The target is an AbrB family transcriptional regulator from Bacillota, possibly just one domain of it.

Target sequence: MKSQVKDGKYMSSVKVGPKGQIVIPKEVRDLFQIQPGDTLMLLADREKGIAIERYDVFEKIADAIFAGKAKELYPDMPEEDSKVFAESIRQTKK

Starting binder sequence: SEEEEREIEKYTRKAEEGLKKLKELLVEVEEKVKKRGDKKEEELVSSIKFAINFFEELFKEAKDKKDLKLLRAIVIIFDLFYLLLEELE

Folding the sequences together gives this model.
């Protein structure tokens, strides 16, 4: 697939494989310093499409929730609702 | 129930207030990070901005469906993004 990087912008087509896999183009991997074994966050919205973002932003949120920050901020709120979200972040890392 | 409806209204308001504060801080942090010129900080702010937009859309859905559990989670998430942005300020 042909691609070009202009001012930090990149456009290319990618093909979906038989098991639903895609290959992140090497140019993108180099630009964003993506290494084998890295975890990325996939966010999908039926109206806006699919985005792949850095996992570390979401990991910071999940880590804060597991460290009890939600209880600290909102003592009267059930922690379960935010913890379910934080667990889904951790499960996507797998 | 009337209690559940009051909770939905309460957390909808909190999330609306949190989103407003978050968007205002995002503008300030984007400008400061750009002036510092650290590309890693700029990329992190860009990722936070995208995540905020994603959760704003999720918030609209939670309001429409009166999903109390999701509203509670969103209030927490907006506040945590606010704290993350404060670290970059």

All structures and outcomes here are computational predictions, not experimental measurements of binding.

The first variant makes the mutation D79→H in the binder's third helix, where the aspartate lies against the target's Y74 and hydrogen bonds to it. It ranks better than the start and becomes the best design so far. Histidine keeps the hydrogen bond and also reaches the target's L73, so its ring probably covers this largely nonpolar patch better than a small carboxylate does.

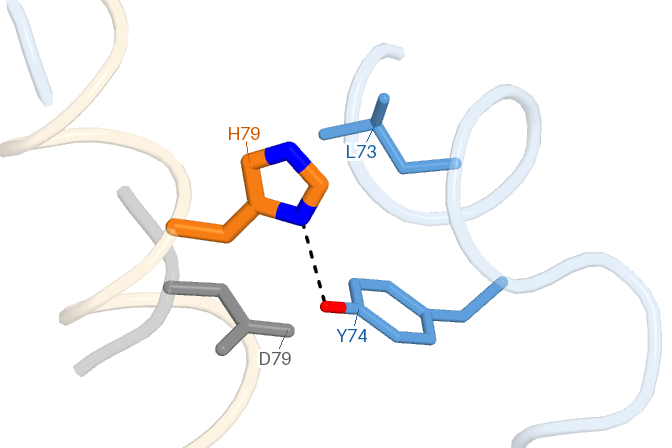
D79→H beside the target's L73 and Y74, with the old side chain in gray, the new one in orange and target residues in blue. In every panel, a dashed line is a polar contact in that particular model; only those that persist from model to model count as bonds in the text.

Next, S47→A and K69→R go in together. The binder's S47, in the second helix, rests on the target's R54, while its K69, in the third, contacts the target's D81. The pair is predicted to destabilize the complex and is dropped. Arginine gains a salt bridge to D81, but alanine only grazes the target's E53 and V57. Losing the serine's contact may outweigh the new bridge, though neither mutation is tested alone.

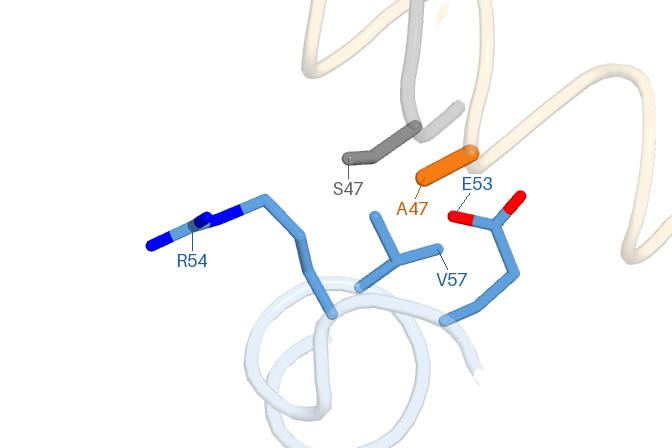
S47→A with the target's E53, R54 and V57.

E43→D and E57→Q alter acidic residues in the second helix, which form salt bridges with the target's R54 and K48, respectively. The ranking hardly moves, and neither is kept. Aspartate preserves the bridge to R54, while glutamine touches K48 without pairing charges, suggesting that the K48 bridge contributes little.

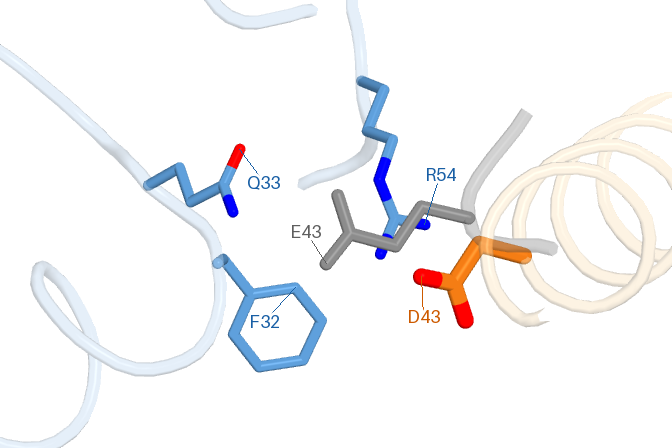
E43→D with the target's F32, Q33 and R54.

F54→Y adds a hydroxyl to a second-helix ring that sits on L43, in a strand of the target. Predicted stability is about the same, so phenylalanine stays. Tyrosine makes the same contact, and the binder's S47 picks up the target's V57, but the hydroxyl finds no partner across the interface.

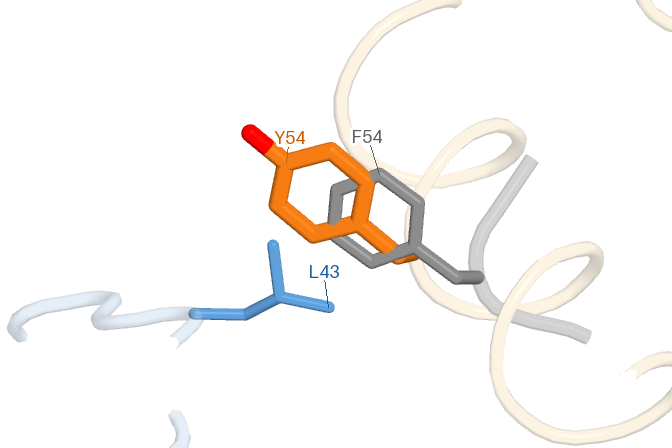
F54→Y against the target's L43.

R72→E reverses a charge in the third helix, where arginine lies along the target's M77, P78 and D81 and forms a salt bridge with the last. This variant ranks worse and is discarded. Glutamate still touches M77 and P78, but puts a negative charge near D81. Attraction has likely turned into repulsion, which a new contact between the binder's A73 and D81 does not offset.

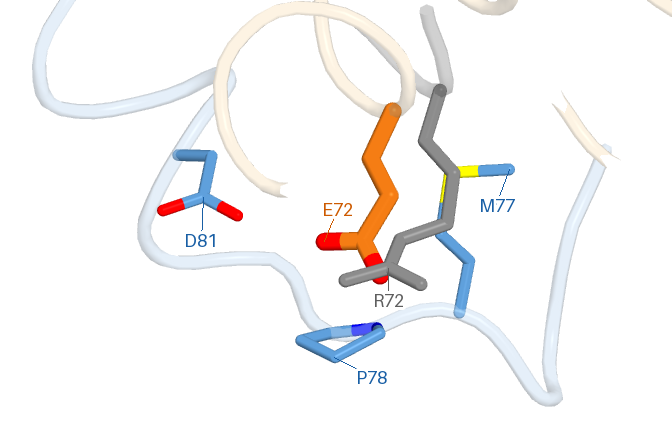
R72→E among the target's M77, P78 and D81.

With F55→L, the second helix gives up a ring that touches the target's F58 and F85. The variant ranks level with the best design so far and is not adopted. Leucine holds on to F85 and loses F58, so a smaller hydrophobic side chain seems sufficient here.

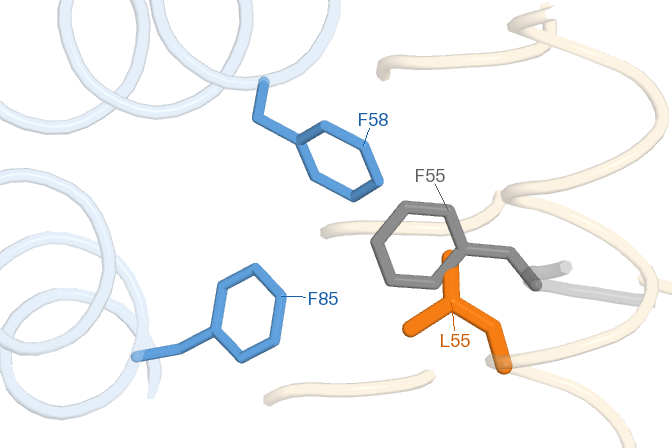
F55→L near the target's F58 and F85.

The next variant combines E43→I with F81→Y. The binder's E43 pairs with the target's R54, and its F81, in the third helix, sits against the target's V57 and I61. Together the mutations are predicted to stabilize the complex, and both are carried forward. Isoleucine trades the salt bridge for contact with the target's F32 and Q33. Tyrosine keeps the ring's packing and adds a hydrogen bond to the backbone of V57, a residue the binder's S47 now touches too. Either the nonpolar burial or the new bond could account for the gain.

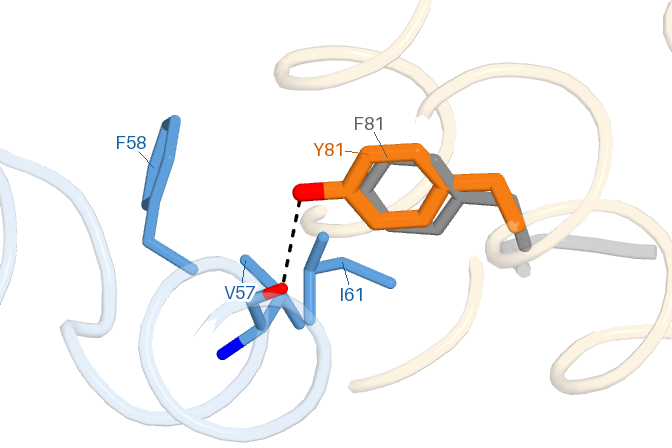
F81→Y with the target's V57, F58 and I61.

L84→M replaces a third-helix leucine that leans on the target's K60. There is no real change in rank, and leucine is retained. The more flexible methionine reaches the target's I61 as well, while the binder's I76 loses touch with the target's S82, perhaps an even trade.

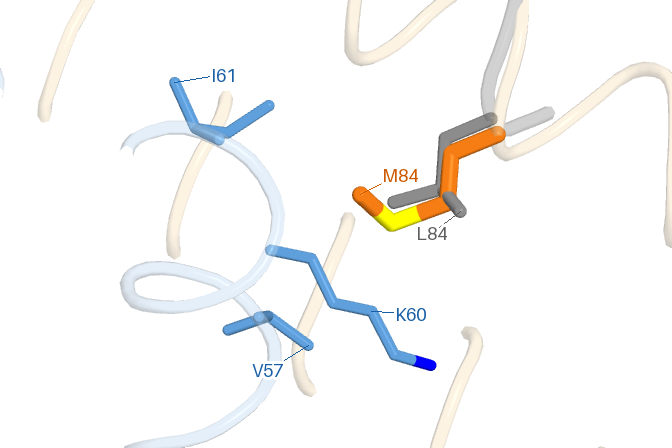
L84→M with the target's V57, K60 and I61.

F50→V and R72→N both shorten binder side chains. F50, in the second helix, covers the target's strand residues L43, A51 and E53, and R72 bridges to its D81 alongside M77 and P78. The combination ranks worse and is set aside. Valine reaches only E53. Asparagine keeps M77 and hydrogen bonds to D81, but loses P78 and the charge pairing. Both losses are plausible causes, and this variant cannot separate them.

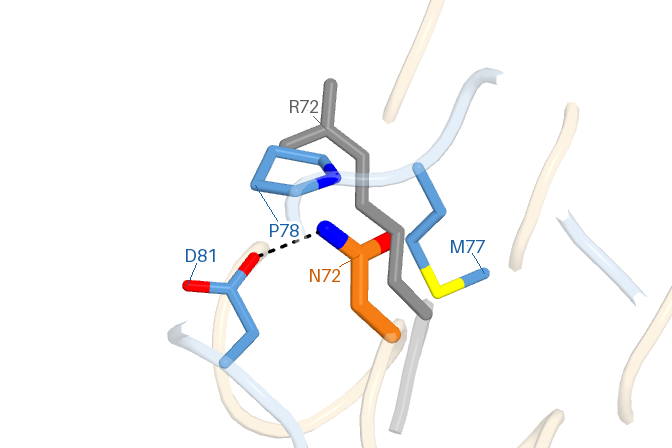
R72→N with the target's M77, P78 and D81.

E57→N, on its own, changes the binder glutamate that pairs with the target's K48. The predicted effect is negligible, so glutamate remains. Asparagine scarcely reaches the lysine, which agrees with the earlier glutamine variant. This salt bridge looks dispensable, perhaps because water competes for both charges.

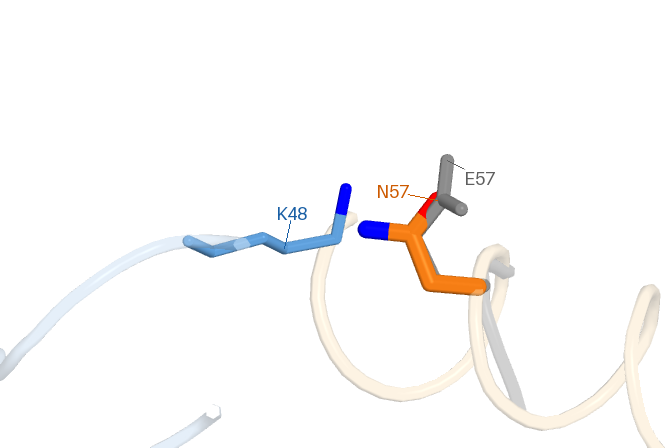
E57→N near the target's K48.

L44→W puts a large ring in the second helix, where leucine only brushes the target's V57. The variant ranks better and takes over as the best design so far. Tryptophan spreads across the target's D56, V57 and K60. Nearby, the binder's I43, F50 and A51 gain contacts with the target's R54, F58 and V57, respectively. The ring appears to fill unused space and help the whole helix sit more closely.

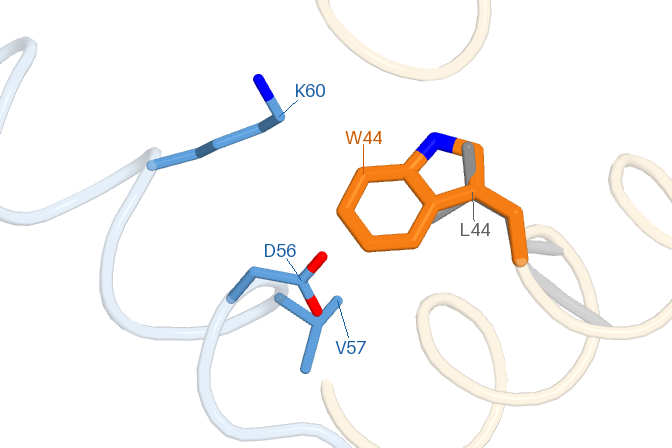
L44→W with the target's D56, V57 and K60.

A51→S adds a hydroxyl to a small second-helix residue tucked against the target's V57 and F58. The model predicts a less stable complex, and alanine stays. Serine keeps both neighbors, but the binder's I43, F50 and L84 lose their contacts with the target's R54, F58 and K60, respectively. A polar group with no partner on the target is probably costly in such a greasy spot.

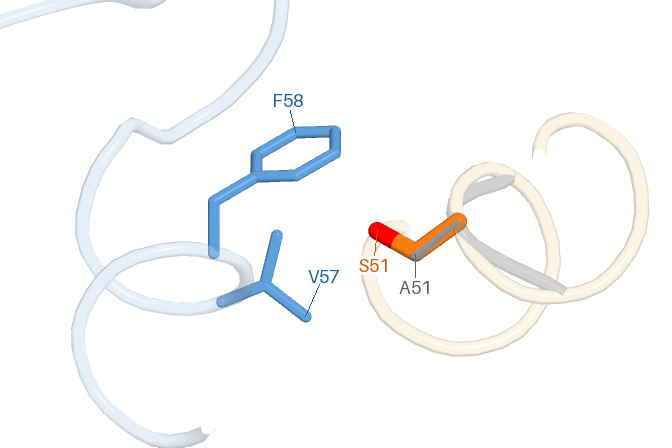
A51→S against the target's V57 and F58.

S47→H and L80→F enlarge a residue in each of the binder's main contact helices. S47 now hydrogen bonds to the target's E53 and touches R54 and V57, while L80 nestles among the target's I61, A64, I65 and K69. This variant ranks far worse and is abandoned. No reliable bound arrangement emerges, so there are no new contacts to inspect. Crowding at either site is a reasonable guess.

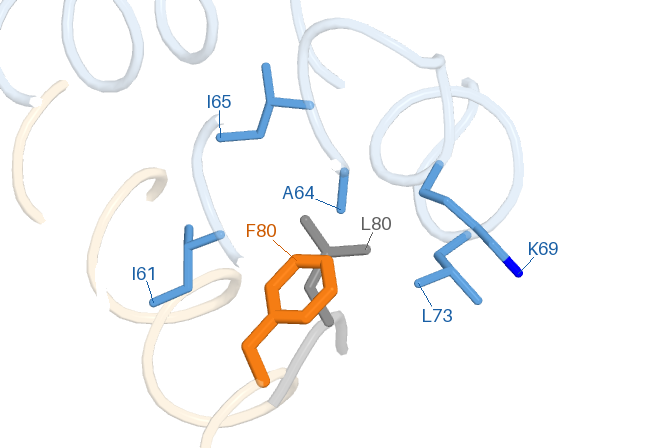
L80→F with the target's I61, A64, I65, K69 and L73.

K69→Y swaps the binder lysine next to the target's D81 for an aromatic residue. It ranks below the best design so far, so lysine is kept. Tyrosine still touches D81, and the binder's L84 slips off the target's K60. Removing a positive charge near the aspartate might matter, but the earlier arginine variant also ranked worse, albeit with a second mutation, and the contacts leave the cause unclear.

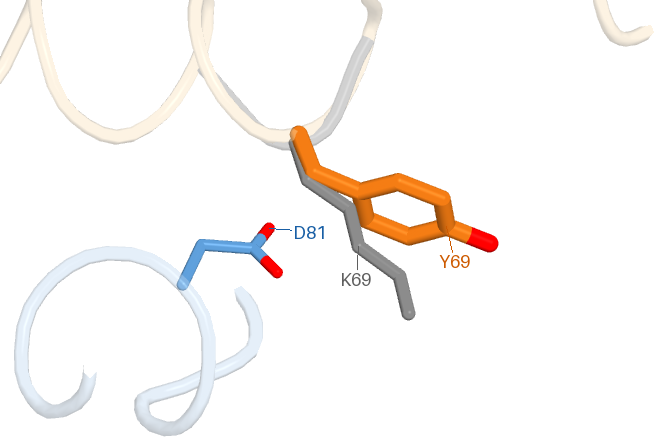
K69→Y beside the target's D81.

R72→K keeps the positive charge of the binder residue that spans the target's M77, P78 and D81. It is predicted to destabilize the complex and goes no further. Lysine touches only M77 and makes no salt bridge, while the binder's V75 and L84 lose the target's M77 and K60, respectively. Taken with the glutamate and asparagine variants, this suggests that the site needs arginine's reach and broad, flat tip as well as its charge.

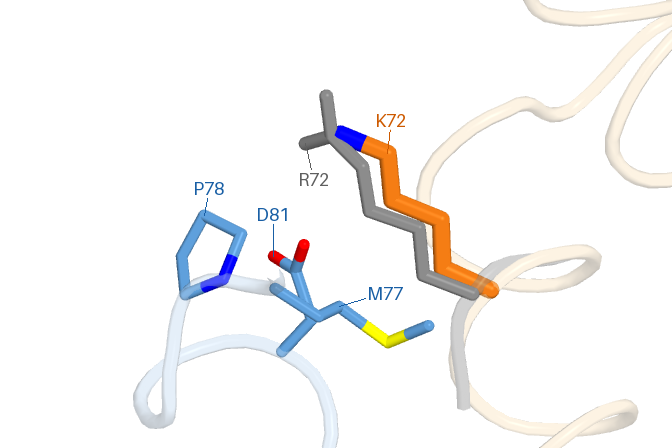
R72→K with the target's M77, P78 and D81.

I76→Y changes a third-helix residue surrounded by the target's I65, A70, Y74, M77 and S82. The ranking falls sharply, and isoleucine stays. The model cannot place this binder with any confidence. Most likely the pocket fits a branched aliphatic side chain and has no room for a long ring with a polar tip.

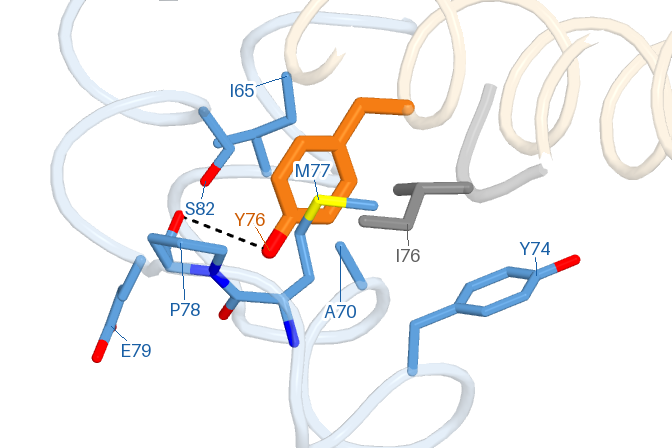
I76→Y with the target's I65, A70, Y74, M77, P78, E79 and S82.

I43→K puts a positive charge where the binder's isoleucine meets the target's F32, Q33 and R54. It ranks far worse and is not taken up. Lysine makes only glancing contact with the target's L31 and R54. Glutamate, aspartate and isoleucine were all accommodated here, so the likely problem is lost packing combined with repulsion from R54.

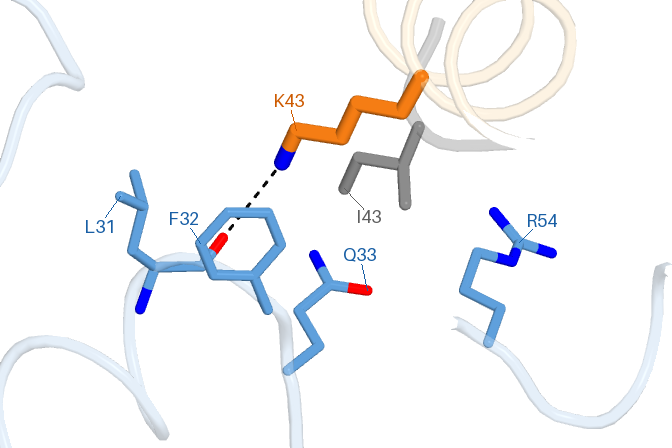
I43→K with the target's L31, F32, Q33 and R54.

Y11→H changes a residue in the binder's first helix that rests on the target's M77. The rank is essentially unchanged, and tyrosine is left in place. Histidine hardly touches M77, and the binder's L84 again loses the target's K60, so neither contact seems to count for much.

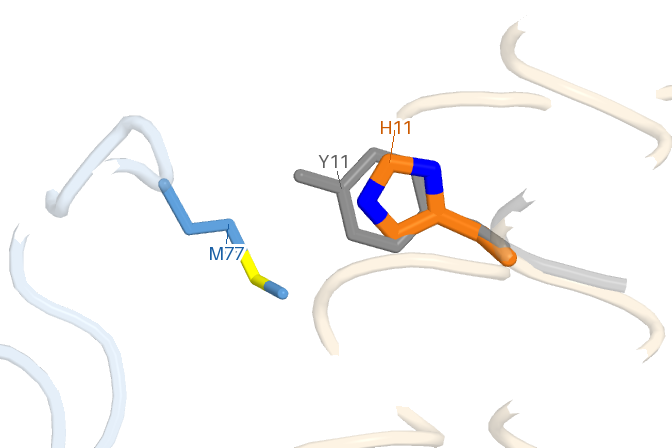
Y11→H near the target's M77.

The best design overall carries E43→I, L44→W, D79→H and F81→Y. It ranks far better than the start, and its interface is modelled with confidence.

Final binder sequence: SEEEEREIEKYTRKAEEGLKKLKELLVEVEEKVKKRGDKKEEIWVSSIKFAINFFEELFKEAKDKKDLKLLRAIVIIFHLYYLLLEELE

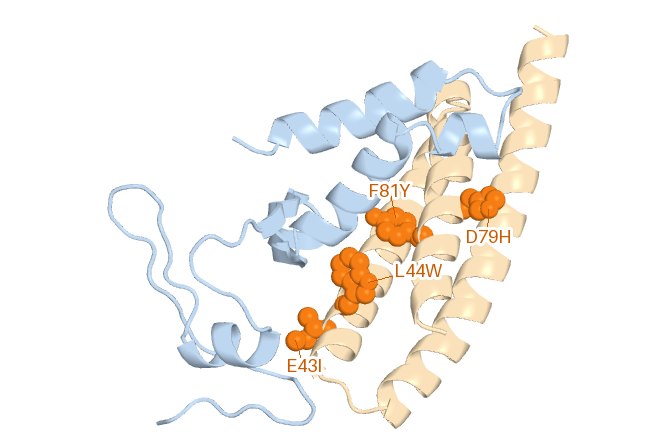
The final complex, with the target in pale blue, the binder in pale orange and the side chains that differ from the start as orange spheres.

For this target, the predictions favor close, mostly nonpolar packing by the binder's second and third helices. In the second, they favor tryptophan at 44 over the target's D56, V57 and K60, and alanine at 51 against its V57 and F58. In the third, they favor isoleucine in the pocket around 76, histidine at 79 against the target's L73 and Y74, and lysine at 69 and especially arginine at 72 facing its D81.

Isoleucine at binder position 43 and tyrosine at 81 are favored as a pair. Serine at 47, phenylalanine at 50 and leucine at 80 are worth keeping, although each was only changed alongside another residue. Binder positions 11, 54, 55, 57 and 84 tolerate the substitutions tried. The things to avoid are a positive charge at 43, a polar group at 51, a negative charge or shorter side chain at 72, and aromatic bulk at 76 or at 47 and 80 together.